Side-chain replacements in a minibinder against an SRPBCC domain-containing protein

The target is an SRPBCC domain-containing protein from Streptomycetaceae.

Target sequence: MTVTHPWPWPPAHQPDRSALAVHNDVTTDLSPHDLWPVLLAAANWPTWYANARHVVLPPGQRHLALGTTFTWTTFHLRIESTVRECVPESRLAWDGRALGAAGYHRWALHPTAGGGTHLVTEEVQHGPAARLAAPAMRRALQRRHQIWLEGLVRHTRRNLA

Starting binder sequence: DDDDYEDFLRRVRSGDAGAREVLREMAEEVEELLKKADSEDQEQLRLILRLVKKAAASPDPDRDEVIALYYAVKFFNWYYDND

In silico complex, binder last:
Amino acid sequence: MTVTHPWPWPPAHQPDRSALAVHNDVTTDLSPHDLWPVLLAAANWPTWYANARHVVLPPGQRHLALGTTFTWTTFHLRIESTVRECVPESRLAWDGRALGAAGYHRWALHPTAGGGTHLVTEEVQHGPAARLAAPAMRRALQRRHQIWLEGLVRHTRRNLA
Amino acid sequence: DDDDYEDFLRRVRSGDAGAREVLREMAEEVEELLKKADSEDQEQLRLILRLVKKAAASPDPDRDEVIALYYAVKFFNWYYDND
């Protein structure tokens, strides 16, 4: 376990004041350098992660960047998201807005000894819609985000072959 | 599809009668969910059903509440169709 800089959640998205919070992780021998562009290519997520659909970035833009607003469908819900943090090969975070709910989703890529990555993704959600759905939504997020993490690793490996 | 979402918003924003009609349809959807939902979700779905029916009986349904209920019902439909 390495000592890292604190990574606070935004004031509006504190896990202890949220309707739900989920945490998923995986360790891989793939480097942050190799994983990062695959993660940022949000328009391609549907080709390897079925729970992301109709991902629309600004015209002519193929990769997420700080300040990018994109829309997409996940869990049959249409979400508008804006990238709020983007530190190359290290951290990516966006907020998400749908009627009745708001959330914050963040990814961390921690280098491991030997050149690999400890990959983490976390999400919190708030609002009356999130509270109404929370028990089942928490379970679904936990399951689908693990699929997303492992899919990122598999798709990245396939791209390097 | 996104078409259902757009139609929902249009109907809810068209007036109280439109909002009440959408709420009655949601009540039917929640009743179907209760027939197939796991025991751990029954209490939550019964709460949602109670809220939907209360709002459907209102002469002036709270639009933000209708939207939150719609979001939750659509998620539960996804959950029990895709899980």

Every structure and every effect on binding described here is a computed prediction, not a measurement.

Mutant 1. W78F changes a tryptophan in the binder's helix 4 that rests against target F75, H76 and R144. The predicted effect on binding is detrimental, so the starting sequence remains the working design. Phenylalanine keeps F75 and R144 and reaches A140, but loses H76. The smaller ring probably covers this patch less fully.

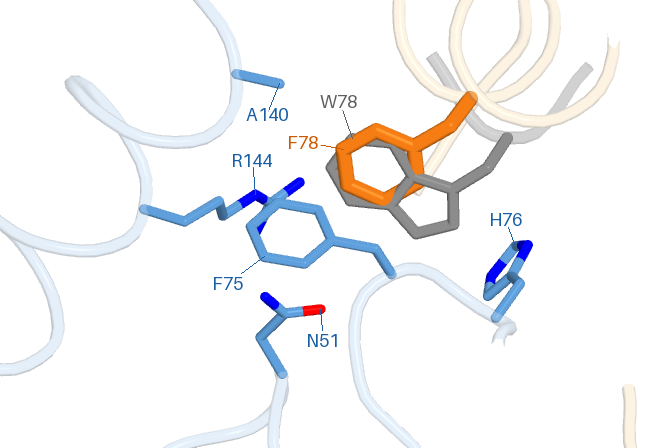
W78F beside target F75, H76, A140 and R144, with the old side chain gray, the new one orange and target residues blue. Each close-up shows one of several predicted models, with close polar atoms joined by dashes; the text goes by what most predictions agree on, which may be fewer bonds.

Mutant 2. L69G removes a helix 4 side chain that leans on target L132. Of the two sequences, the better predicted binder is the working design, which stays. Glycine hardly reaches L132. The likely costs are a lost hydrophobic contact and a less stable helix, since glycine makes the backbone more flexible.

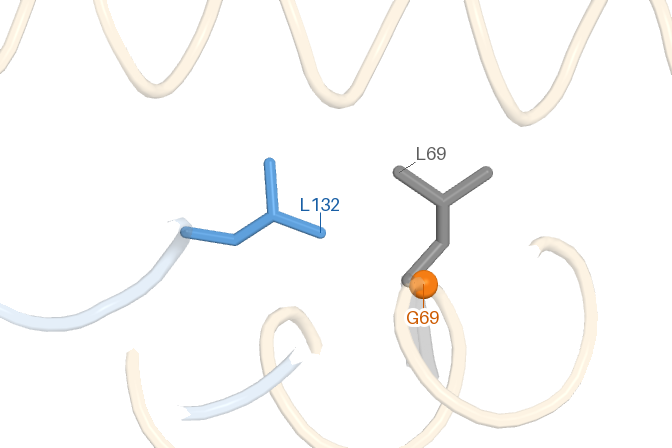
L69G beside target L132.

Mutant 3. Y71F/K74T alters two helix 4 residues. Y71 nestles among target L77, A98, A101, A129 and M137, while K74 has no consistent partner. This form is predicted to perform on a par with the working design and is not adopted. F71 keeps the same neighbors, and T74 only grazes L77. In this background, the ring at 71 seems to matter more than its hydroxyl.

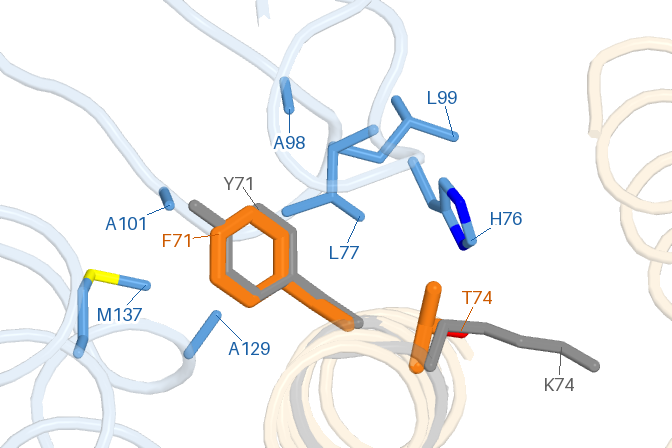
Y71F/K74T with target L77, A98, A101, A129 and M137.

Mutant 4. A68T enlarges a helix 4 alanine that sits against target P128 and A129. It produces weaker predicted binding and is dropped. Threonine touches the same residues, so the contacts do not explain the loss. One possibility is that its branch next to the backbone fits poorly at this point in the helix.

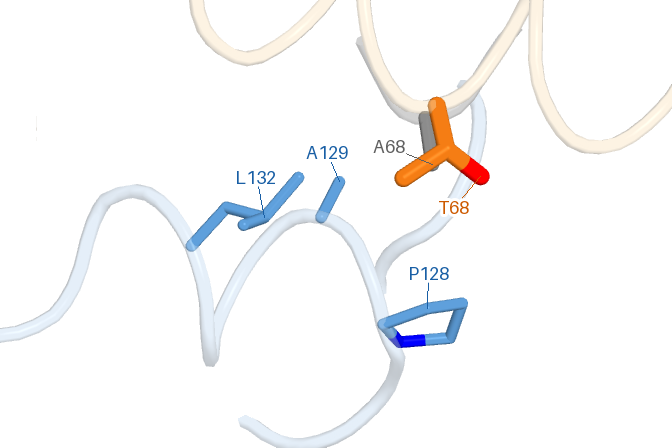
A68T with target P128, A129 and L132.

Mutant 5. E40Y/Y79R changes two partners of target R139. E40, in helix 3, forms a salt bridge with it, while Y79, in helix 4, hydrogen-bonds to it and covers target A136 and A140. The predicted effect is strongly detrimental, and the pair is discarded. Y40 still touches R139 but cannot balance its charge, and R79 brings a second positive charge close by. Repulsion and lost packing are plausible causes, though neither replacement can be blamed separately.

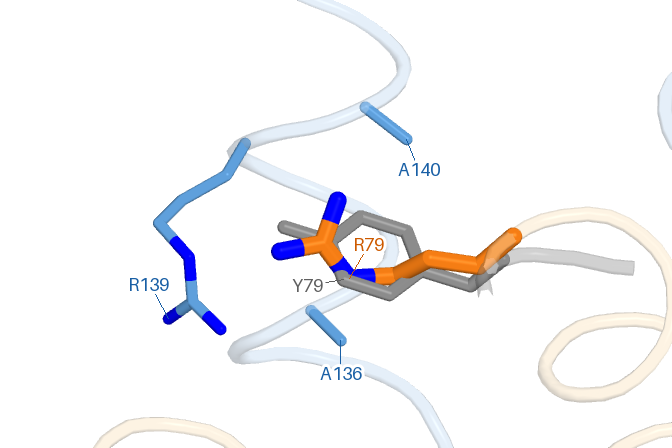
Y79R with target A136, R139 and A140.

Mutant 6. F75I replaces the binder's F75, a helix 4 residue that contacts the target's own F75 along with A136, M137 and A140. Here the better predicted binder is the mutant, which becomes the working design. Isoleucine keeps A136 and M137 and trades target F75 and A140 for L77 and A133. Nearby, binder Y71 gains a hydrogen bond to target Q125, and binder Y70 meets target L99. A compact hydrophobic side chain probably lets the helix settle more snugly.

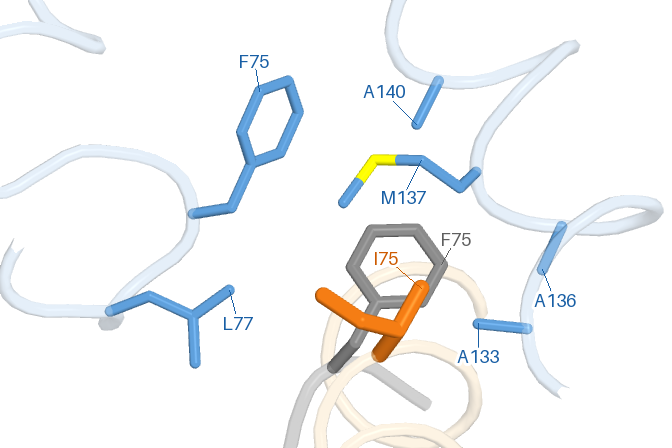
F75I among target F75, L77, A133, A136, M137 and A140.

Mutant 7. E40G/A72D removes binder E40's salt bridge to target R139 and replaces a helix 4 alanine lying against target L132 and A133. This form is predicted to perform far worse than the working design and is set aside. No reliable bound arrangement emerges, so its contacts cannot be read. Burying aspartate against a nonpolar surface should be costly, but the glycine may also contribute by loosening helix 3.

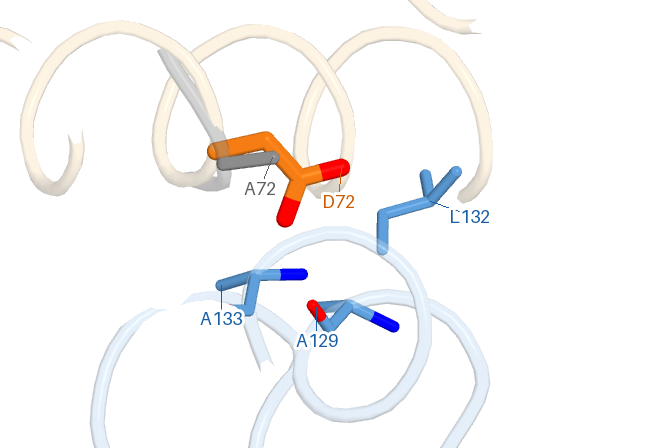
A72D laid onto the earlier design's pose, with target A129, L132 and A133.

Mutant 8. Y71F is now tried alone, in a background where binder Y71 hydrogen-bonds to target Q125 and touches L77, L99, A101, A129 and A133. The result is weaker predicted binding, so tyrosine stays. Phenylalanine keeps most of the packing, exchanging L99 for M137, but cannot make the hydrogen bond. A distant salt bridge from binder D83 to target R144 also disappears. The comparison with mutant 3 suggests that the hydroxyl becomes valuable once it has a partner.

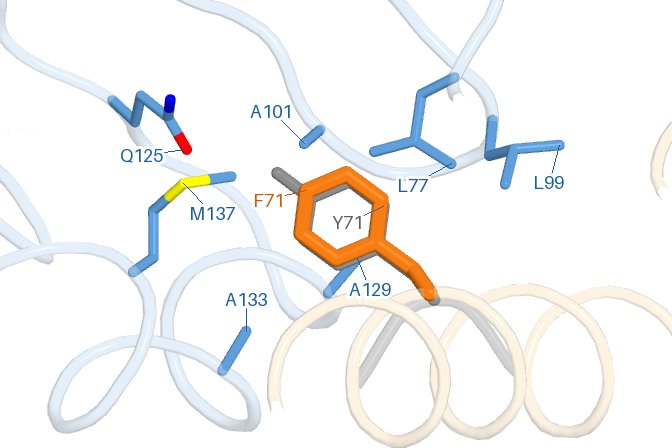
Y71F with target L77, L99, A101, Q125, A129, A133 and M137.

Mutant 9. E40Q takes the charge off the binder glutamate that pairs with target R139. The predicted effect on binding is neutral, and E40 is retained. Glutamine still lies against R139, without the salt bridge. That bridge appears dispensable, perhaps because binder D41 also pairs with R139. Its loss alone is therefore unlikely to explain mutants 5 and 7.

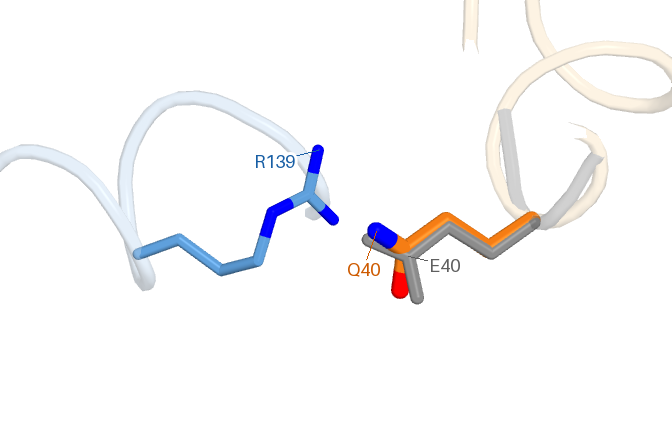
E40Q beside target R139.

Mutant 10. Q44V replaces a helix 3 glutamine that hydrogen-bonds to the backbone of target L132 and touches P135. The better predicted binder is the working design, so Q44 remains. Valine merely brushes both residues. It is shorter and has no amide, so the position probably needs both reach and a hydrogen-bond donor.

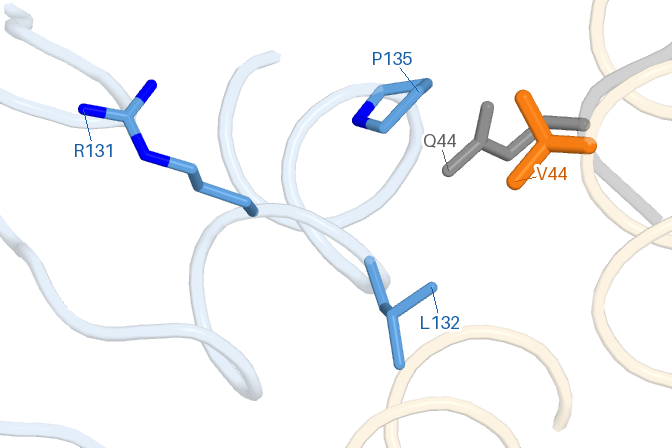
Q44V with target R131, L132 and P135.

Mutant 11. I67N/A68N changes adjacent helix 4 residues, with I67 touching target L99 and A68 touching target A129. This form is predicted to perform better than the working design and takes its place. N67 keeps L99, and N68 contacts both P128 and A129. Binder Y71 exchanges target L99 for M137, while binder I75 picks up target F75. A slight reseating of the helix may be responsible, but the contacts give no clear reason, and neither asparagine can be credited alone.

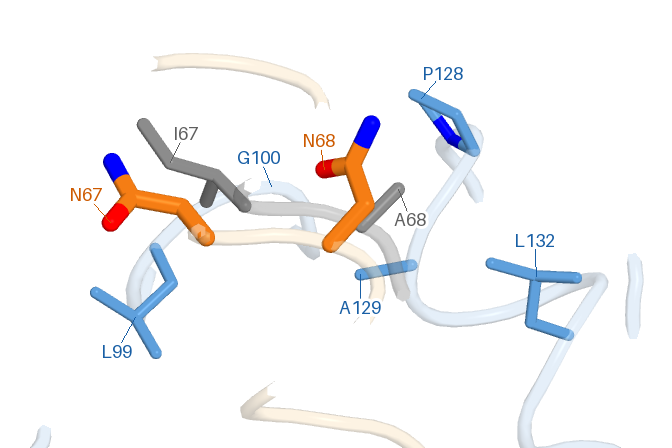
I67N/A68N with target L99, G100, P128, A129 and L132.

Mutant 12. W78F returns in the new background, where the binder's tryptophan touches target F75, H76, A140 and R144. It leaves predicted binding essentially unaltered and is not carried forward. Phenylalanine loses A140 and gains N51, and this time it holds on to H76. That may be why it is tolerated here but not in mutant 1.

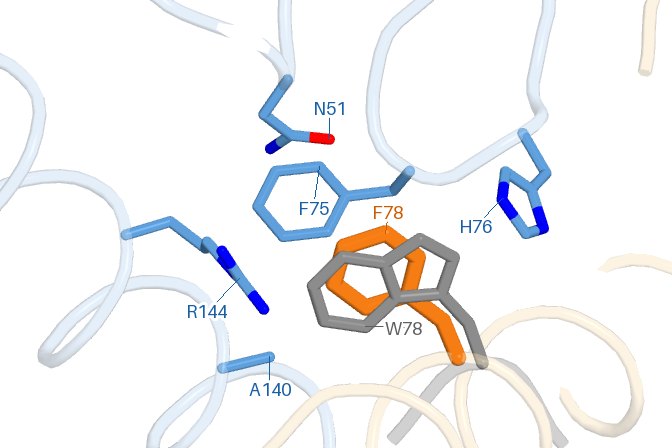
W78F with target N51, F75, H76, A140 and R144.

Mutant 13. E40Y/I75W replaces the glutamate bridging to target R139 and the isoleucine seated among target F75, L77, A133, A136 and M137. The predicted effect is detrimental, and the working design stands. Y40 touches R139 without a salt bridge. W75 reaches A140 and L141 but loses A136, and binder Y71 loses its hydrogen bond to target Q125. Bulk at 75 may shift the helix, which would fit mutant 6, although E40Y could share responsibility.

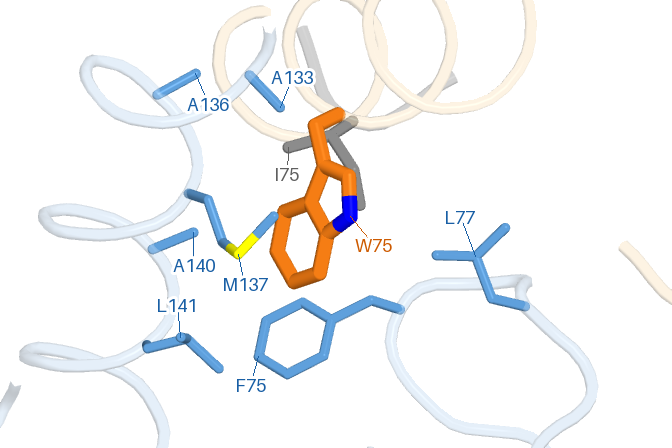
I75W among target F75, L77, A133, A136, M137, A140 and L141.

Mutant 14. L51I/K74H alters two marginal contacts: L51, in helix 3, just reaches target L132, and K74, in helix 4, just reaches target L77. Neither sequence is clearly the better predicted binder, so the working design is kept. I51 remains marginal. H74 hydrogen-bonds to the backbone of target F75 and rests against H76 and L77. Added contacts evidently need not bring a net gain, perhaps because burying a polar group has its own cost.

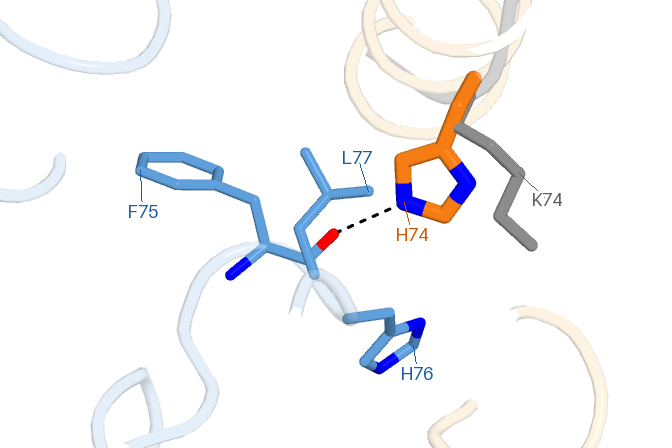
K74H with target F75, H76 and L77.

Mutant 15. D1G replaces the binder's first residue, a loop aspartate in faint contact with target H76. This form is predicted to perform about as well as the working design and is not adopted. Glycine is similarly peripheral, as might be expected at a flexible chain end.

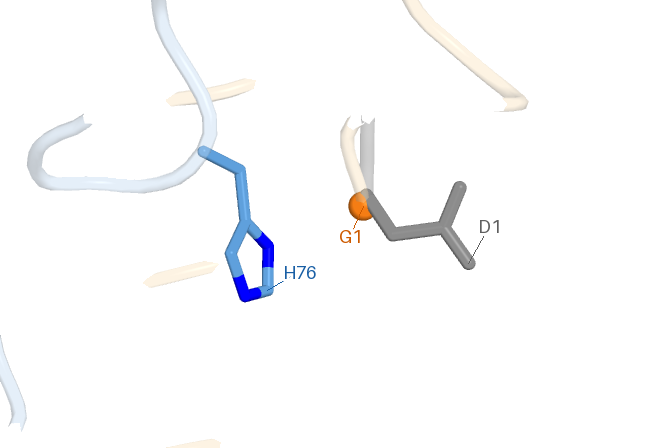
D1G beside target H76.

Mutant 16. K53R changes a helix 3 lysine with no lasting target contact. It produces unaltered predicted binding, and K53 stays. Arginine finds no partner either, so the swap probably just preserves a positive charge away from the interface.

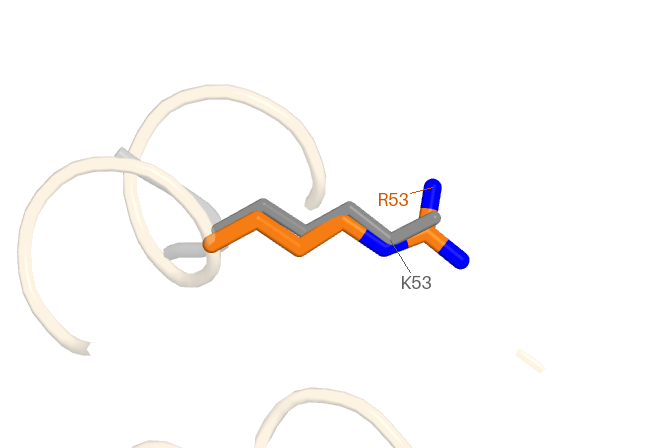
K53R, with no target residue near enough to be drawn.

The best design overall is mutant 11, which carries I67N/A68N/F75I. It is predicted to bind far better than the starting sequence, and its interface is modelled with confidence.

Final binder sequence: DDDDYEDFLRRVRSGDAGAREVLREMAEEVEELLKKADSEDQEQLRLILRLVKKAAASPDPDRDEVNNLYYAVKIFNWYYDND

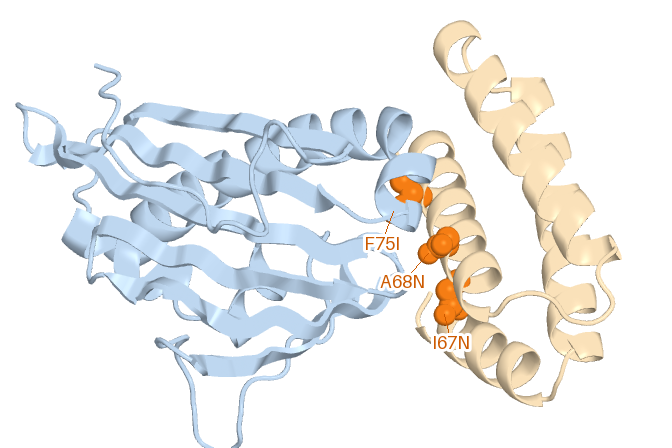
The final complex, with the target pale blue, the binder pale orange and the side chains that differ from the start as orange spheres.

The predictions favor a binder that lays helix 4 along the target's largely nonpolar surface around L77, A129, L132, A133, A136 and M137. On that helix, they favor a compact hydrophobic residue at 75, isoleucine over phenylalanine, and a tyrosine at 71 that can reach target Q125. Leucine at 69 and a small nonpolar residue at 72 suit the surface around target L132. Asparagines at 67 and 68 are favored as a pair. Position 78 takes an aromatic ring against target F75, H76 and R144, with tryptophan the more dependable choice.

Polar contacts border this core. Binder Q44 bonds to the backbone of target L132, binder Y79, E40 and D41 engage target R139, and binder D83 pairs with target R143 and R144. The charge at 40 appears optional, and the replacements tried at binder positions 1, 51, 53 and 74 make little predicted difference.

The predictions argue against glycine at 69, threonine at 68, valine at 44 and removing the hydroxyl at 71 once it has a partner. On the less certain evidence of paired replacements, they also disfavor a buried acid at 72, tryptophan at 75 and a positive charge at 79 facing target R139.